Student: The target is a DinB-like domain-containing protein from Paenibacillaceae.

Target sequence: MDDQLIFQQLKLNRSRTLEAAASVTEEEADRIPNGFNNNIRWQLGHILTTQERMAFRFIGEPLGLPEELTGLFVNGTKPADWTSAPPDLATLRRLLEEQPERIRERLQGRLQTPLTLPFKDFTALEEALVFSIGHEAMHAGFLKALHRITAAAQ

Starting minibinder: SDDDDFFGSPSERREARALRAARRYFVEGESPSSIPEEEVVELLRDAQADMEEAAEDSDDDDDGFFPSPTAQLILLILFALD

Predicted structure:
Amino acid sequence: MDDQLIFQQLKLNRSRTLEAAASVTEEEADRIPNGFNNNIRWQLGHILTTQERMAFRFIGEPLGLPEELTGLFVNGTKPADWTSAPPDLATLRRLLEEQPERIRERLQGRLQTPLTLPFKDFTALEEALVFSIGHEAMHAGFLKALHRITAAAQ
Amino acid sequence: SDDDDFFGSPSERREARALRAARRYFVEGESPSSIPEEEVVELLRDAQADMEEAAEDSDDDDDGFFPSPTAQLILLILFALD
């Protein structure tokens, strides 16, 4: 698969995520609507963290984000269990905006790299990156719905 | 209230709601902005429940899992029709 196409899709989907969250306030980001287990801040962090791990973890590369940050947002976490302060929205937006180019700079020409840790039935890095594009789109949809609910509930 | 007439399993009822919503938005052209807030809440709760059930039954790694077909459909309805 053409590396440039994958990197373009990462960038496109990230811009849609950032657009979906553009008007979210800090107060809205922290709300957990009745019946839900996470909030918009978690969704943004989860998108960031999952993309970082798909880009680097399964080929044995160090993450470009600190574990203290990513550990707040891995699958199975939720805001109610946080024991340290999550990033503010300005920080999350900056990290989200910077991530696609950082991934491209580190991984261009390398997307055929075999995975060194098992993930699904995938064999190469490009499959994990394609997975992460779909994953981001789904969580961006969840984020948009959370925002609509939190704005209406006020 | 027609949604409450389905007697299938919880998962089958969520799928039925998702398919009915998908018909309205992908076939009949209804705008996501016109979705009643009660329906948005119900669909999103369905997606959450479906994803939680998948995670409980799964050997998936701790880095993430792909939502079930039902949850994928729900989230695409809420995002792609925007």

Tutor: All the structures and binding effects here come from computation rather than measurement.

Student: The first round makes F65L. What happens?

Tutor: It is predicted to be advantageous, and is kept. In a binder loop, Phe65 rested against the target's Asn75. Leu65 holds that contact and also reaches the target's Thr50, Phe131 and His135, so the smaller, branched side chain seems to fit this hollow better. The gain comes despite lost salt bridges from the binder's Asp60 and Asp63.

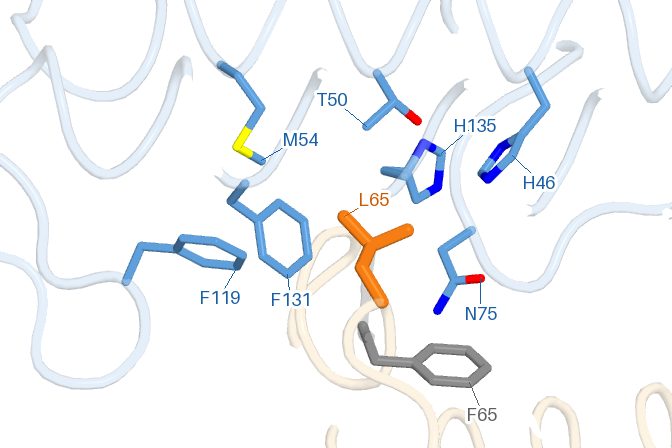
F65L near target Thr50, Asn75, Phe131 and His135, with the old side chain gray, the new one orange and target residues blue. Dashes in these pictures mark polar contacts in a single prediction; the text goes by what most predictions agree on, which may be fewer bonds.

Student: What about P67F?

Tutor: It ranks higher and is carried forward. The binder's Pro67 met only the target's Met138, whereas Phe67 spreads across His135, Met138 and His139. An aromatic ring suits methionine and histidine neighbors, and probably buries more surface. The binder's Phe66 also gains contact with the target's Phe119 and Lys120.

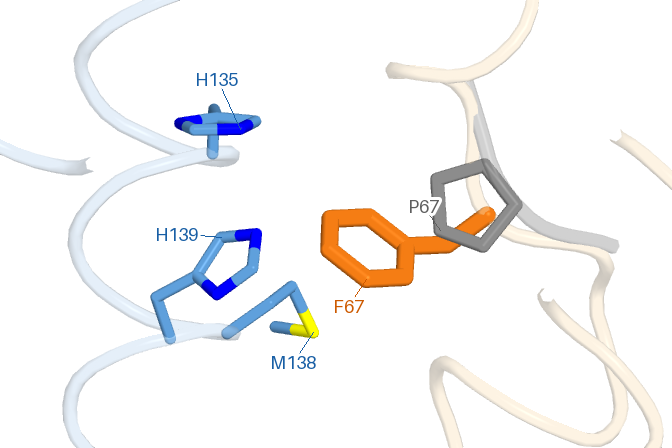
P67F with target His135, Met138 and His139.

Student: How does L81D fare?

Tutor: It is predicted to bind far worse, so Leu81 stays. Near the binder's C-terminus, the leucine lay against the target's Ala145 and Arg148, with a backbone hydrogen bond to Lys144. Asp81 trades all this for a salt bridge to Lys144, and the binder's Val40 loses the target's Ala145 and Ile149. The charge pair apparently cannot repay the lost nonpolar contact.

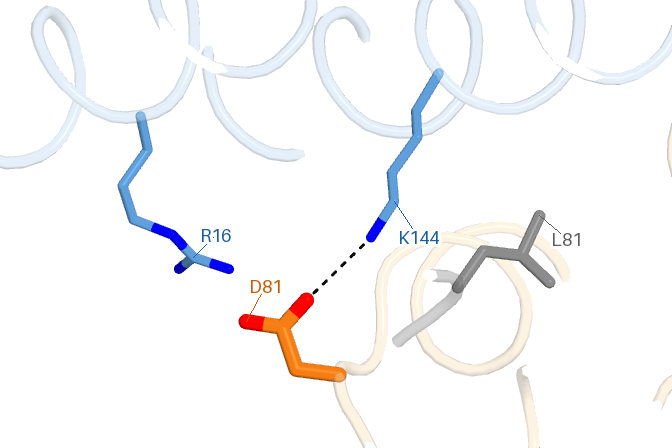
L81D with target Arg16 and Lys144, the old binder laid onto the new pose.

Student: And I35P+E52Q?

Tutor: That pair scores far below the best design so far and is dropped. In the binder's loop, Pro35 preserves the backbone hydrogen bond to the target's Arg148. On its second helix, Gln52 loses the hydrogen bond Glu52 made to the target's Asn37, perhaps because a neutral amide is a weaker acceptor. Proline also constrains the backbone, so either mutation could be responsible.

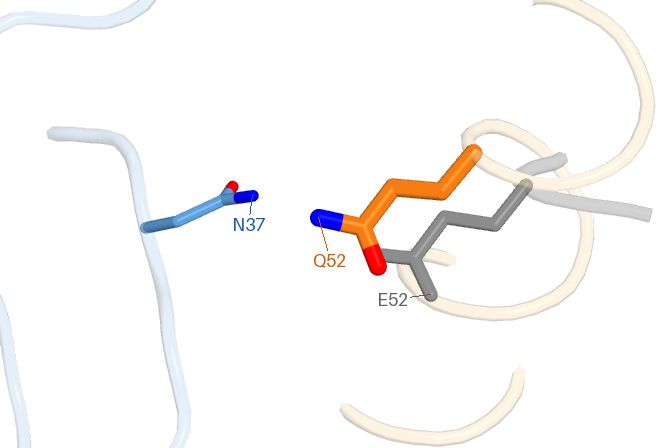
E52Q with target Asn37.

Student: What comes of I35S+R45S?

Tutor: By the model, this design is less likely to bind, and it is set aside. The binder's Ser35 still bonds through its backbone to the target's Arg148, and Ser45, on the second helix, still touches the target's Phe36. Shorter side chains may bury less surface, but the contacts give no clear explanation.

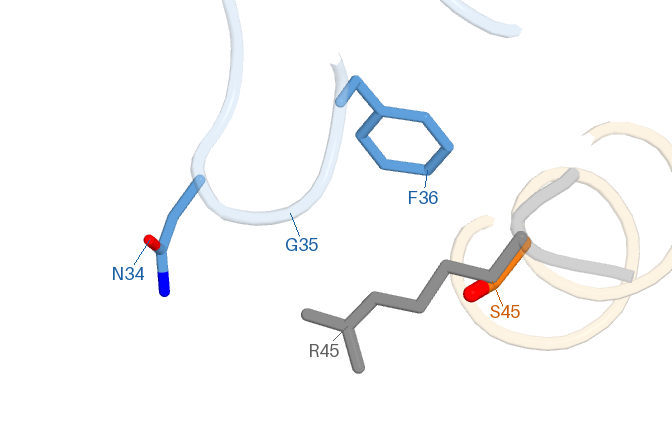
R45S with target Asn34, Gly35 and Phe36.

Student: Next is L65F, restoring the starting residue.

Tutor: It ranks lower, so leucine remains. The binder's Phe65 shares leucine's contacts with the target's Thr50, Phe119, Phe131 and His135, but swaps Asn75 for Met54, while the binder's Phe66 loses the target's Phe119. As in the first round, the ring seems a poorer shape for this site.

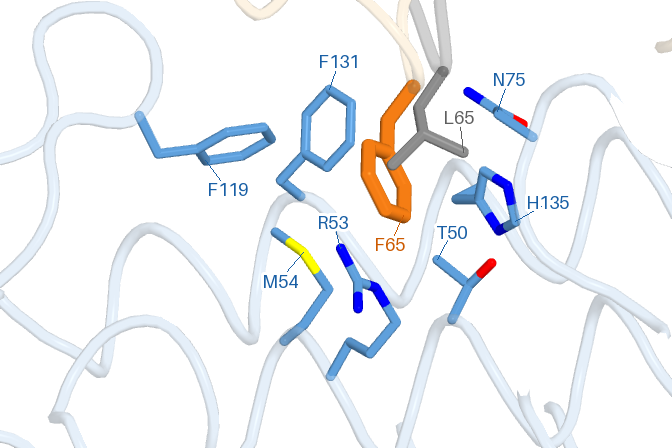
L65F among target Thr50, Met54, Asn75, Phe119, Phe131 and His135.

Student: What does I35D do?

Tutor: It is predicted to be damaging and is discarded. The binder's Asp35 loses the backbone hydrogen bond to the target's Arg148 and finds no stable partner, despite their opposite charges. The binder's Val40 and Leu78 also leave the target's Ala145. Isoleucine may help position this end of the interface.

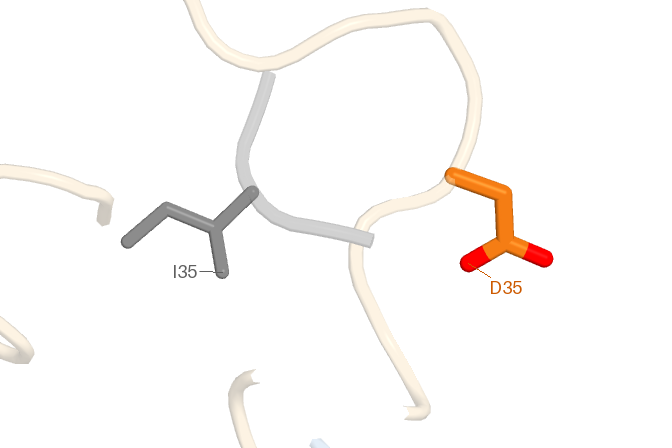
I35D, with the old binder laid onto the new pose and no target residue near enough to draw.

Student: How about F66Y?

Tutor: It scores below the best design so far, and Phe66 stays. That binder ring nestled among the target's Phe119, Lys120, Phe122 and Phe131, while Tyr66 only grazes Lys120. The added hydroxyl may be hard to accommodate in this mostly aromatic patch, displacing the ring.

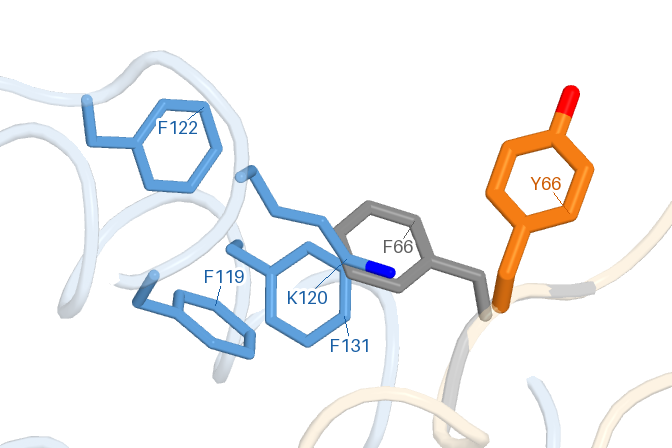
F66Y with target Phe119, Lys120, Phe122 and Phe131.

Student: Then comes L65F+F67A.

Tutor: The pair is predicted to be very damaging and is not kept. The binder's Ala67 gives up the target's His135, Met138 and His139, and Phe65 moves out of leucine's hollow to the target's Gly134 and Met138. New salt bridges from the binder's Asp61 to the target's Arg53 and Arg57 do not compensate. L65F alone cost less, which suggests that removing the ring at 67 adds to the damage.

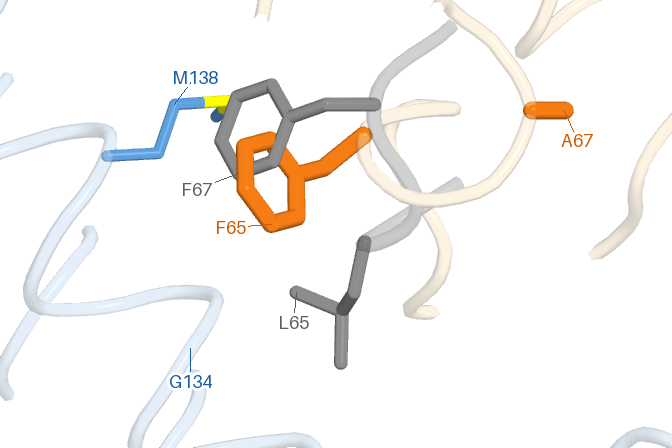
L65F+F67A with target Gly134 and Met138, the old binder laid onto the new pose.

Student: What is the result of D62E+L76Q?

Tutor: The model makes this design more likely to bind, and both mutations are kept. In the binder's loop, Glu62 retains aspartate's salt bridges to the target's Arg53 and Arg57 and its contact with Phe119, and the longer chain also reaches Phe58. On the binder's third helix, Gln76 meets the target's Met138, where Leu76 had no lasting contact. Either could supply the gain.

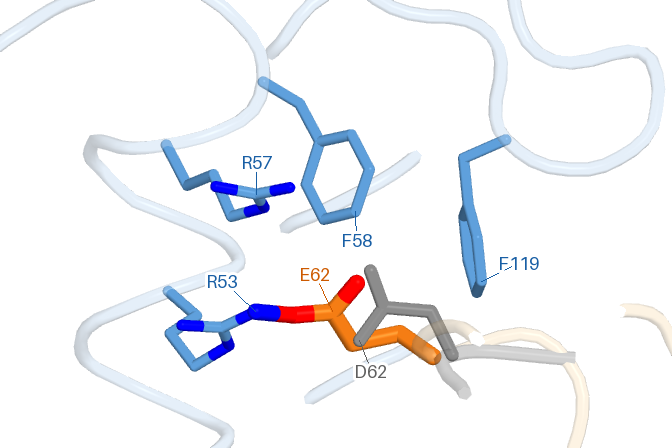
D62E with target Arg53, Arg57, Phe58 and Phe119.

Student: And L44Y+D61E?

Tutor: It is predicted to bind worse, so neither is adopted. On the binder's second helix, Tyr44 keeps leucine's contacts with the target's Phe36, Phe142, Ala145 and Leu146 and adds a hydrogen bond to Asn38. The binder's Glu61 gains a backbone hydrogen bond to the target's Asn75. However, the binder's Gln76 and Phe79 lose the target's Met138 and Gly141, respectively. Tyrosine's bulk might nudge the third helix, though its effect isn't isolated.

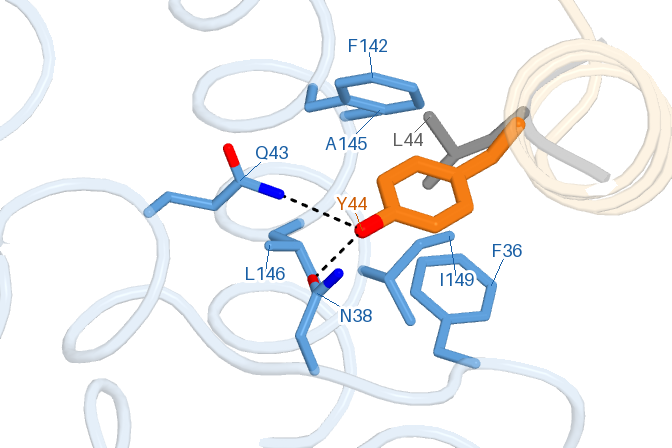
L44Y with target Phe36, Asn38, Phe142, Ala145 and Leu146.

Student: What follows from F7G?

Tutor: It is predicted to be tolerated, with about the same rank, and is not carried forward. Neither residue at this position, near the binder's N-terminus, engages the target consistently, so there is probably little to lose.

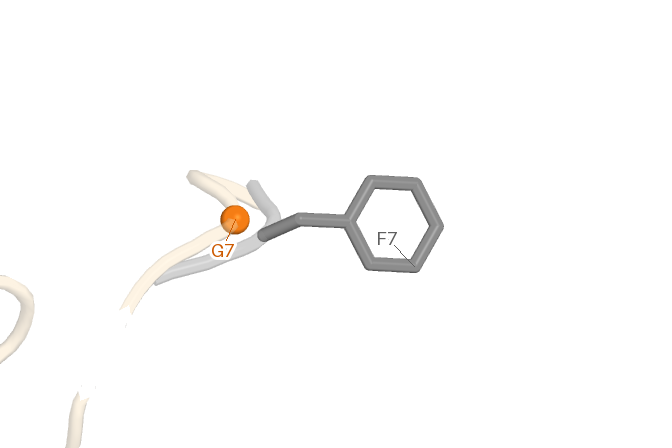
F7G, with no target residue near enough to draw.

Student: How does E37L do?

Tutor: It scores above the best design so far and takes its place. On the binder's second helix, Glu37 was only skimming the target's Arg148, Ile149 and Ala152, whereas Leu37 settles against them. Isoleucine, alanine and the carbon stem of arginine offer a greasy surface, which plausibly suits leucine better than a carboxylate.

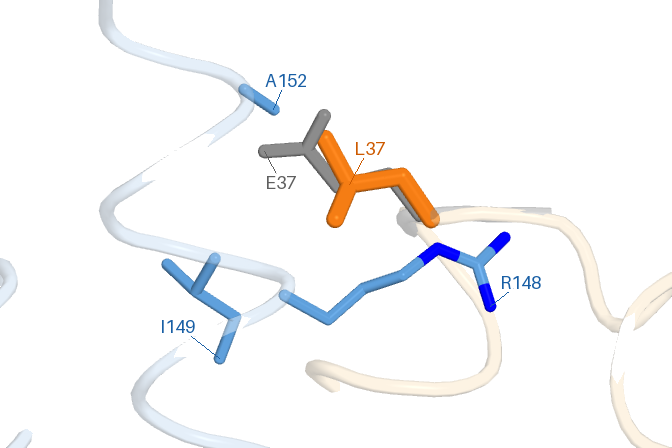
E37L with target Arg148, Ile149 and Ala152.

Student: What about V40L?

Tutor: It ranks about level, and valine stays. On the same binder helix, Leu40 covers the target's Ala145, Arg148 and Ile149 just as Val40 did. The binder's Ser33 gains a backbone hydrogen bond to that arginine while its Leu37 loses touch with it, so the changes may cancel.

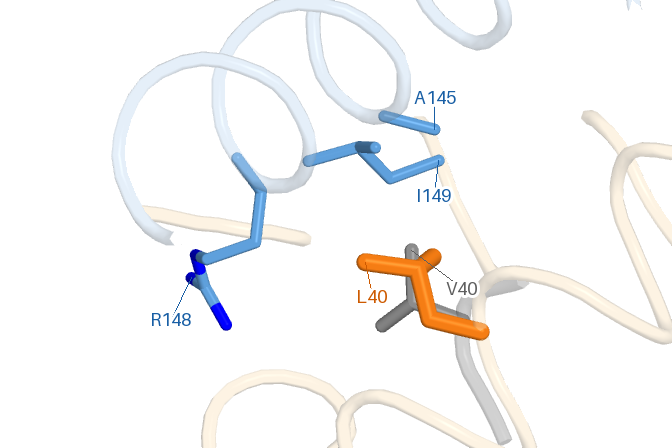
V40L with target Ala145, Arg148 and Ile149.

Student: And F66S?

Tutor: The model finds it tolerated, with no real change, so Phe66 is retained. The binder's Ser66 replaces the ring's contacts with the target's Phe119, Lys120 and Phe131 by a hydrogen bond to Lys120. The ring therefore looks dispensable here. Tyrosine's earlier penalty may reflect a bulky group fitting poorly without a compensating bond.

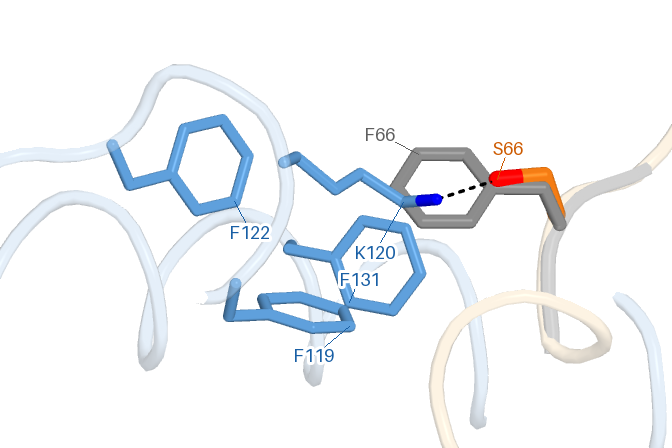
F66S with target Phe119, Lys120, Phe122 and Phe131.

Student: What does F6A change?

Tutor: Predicted binding is essentially unchanged, and the mutation is left out. Like its neighbor, binder position 6 has no persistent contact with the target before or after.

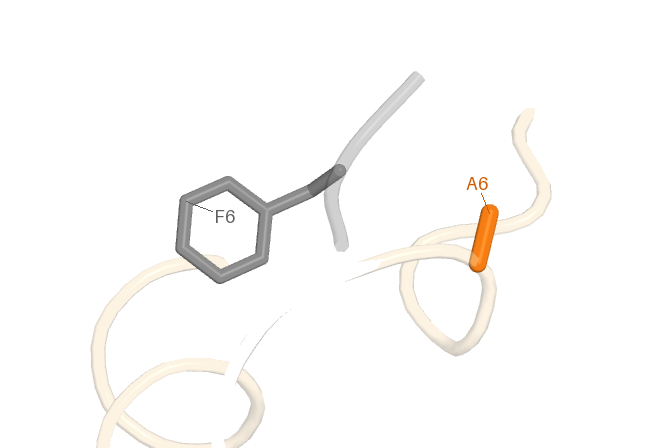
F6A, with the old binder laid onto the new pose and no target residue near enough to draw.

Student: Which design is best overall?

Tutor: The one carrying E37L+D62E+F65L+P67F+L76Q. It ranks far above the start, and its predicted interface is confident.

Final sequence: SDDDDFFGSPSERREARALRAARRYFVEGESPSSIPLEEVVELLRDAQADMEEAAEDSDDDEDGLFFSPTAQLILQILFALD

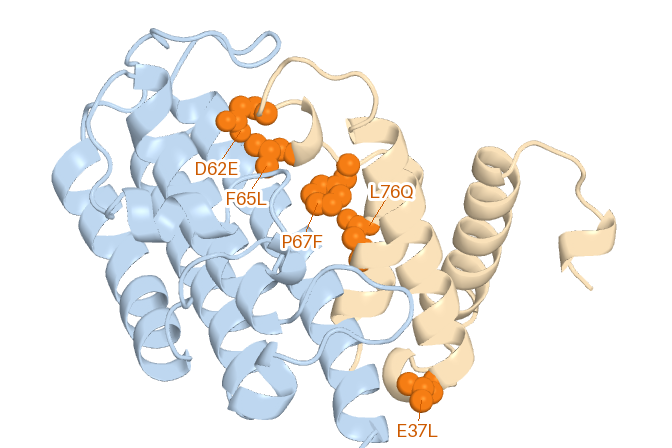
The whole final complex, with the target pale blue, the binder pale orange and side chains that differ from the start as orange spheres.

Student: So what does this target want from a binder?

Tutor: The predictions favor well-fitted nonpolar side chains in two regions. In the binder's loop, they prefer leucine at 65, against the target's Thr50, Phe131 and His135, and phenylalanine at 67, over His135, Met138 and His139. Position 66 accepts phenylalanine or serine. In the other region, the binder's Leu37, valine or leucine at 40, Leu44, Leu75, Phe79 and Leu81 line the target helix running from Met138 to Ala152.

Polar contacts accompany these in the best model: the binder's Glu62 pairs with the target's Arg53, its Gln48 and Glu52 bond to Asn37, and the backbone of its Ile35 bonds to Arg148. Their separate contributions remain uncertain.

The predictions disfavor aspartate at binder positions 35 and 81, even near positive target residues, as well as phenylalanine at 65, tyrosine at 66 and probably alanine at 67. An extra salt bridge or hydrogen bond does not reliably make up for lost nonpolar contact.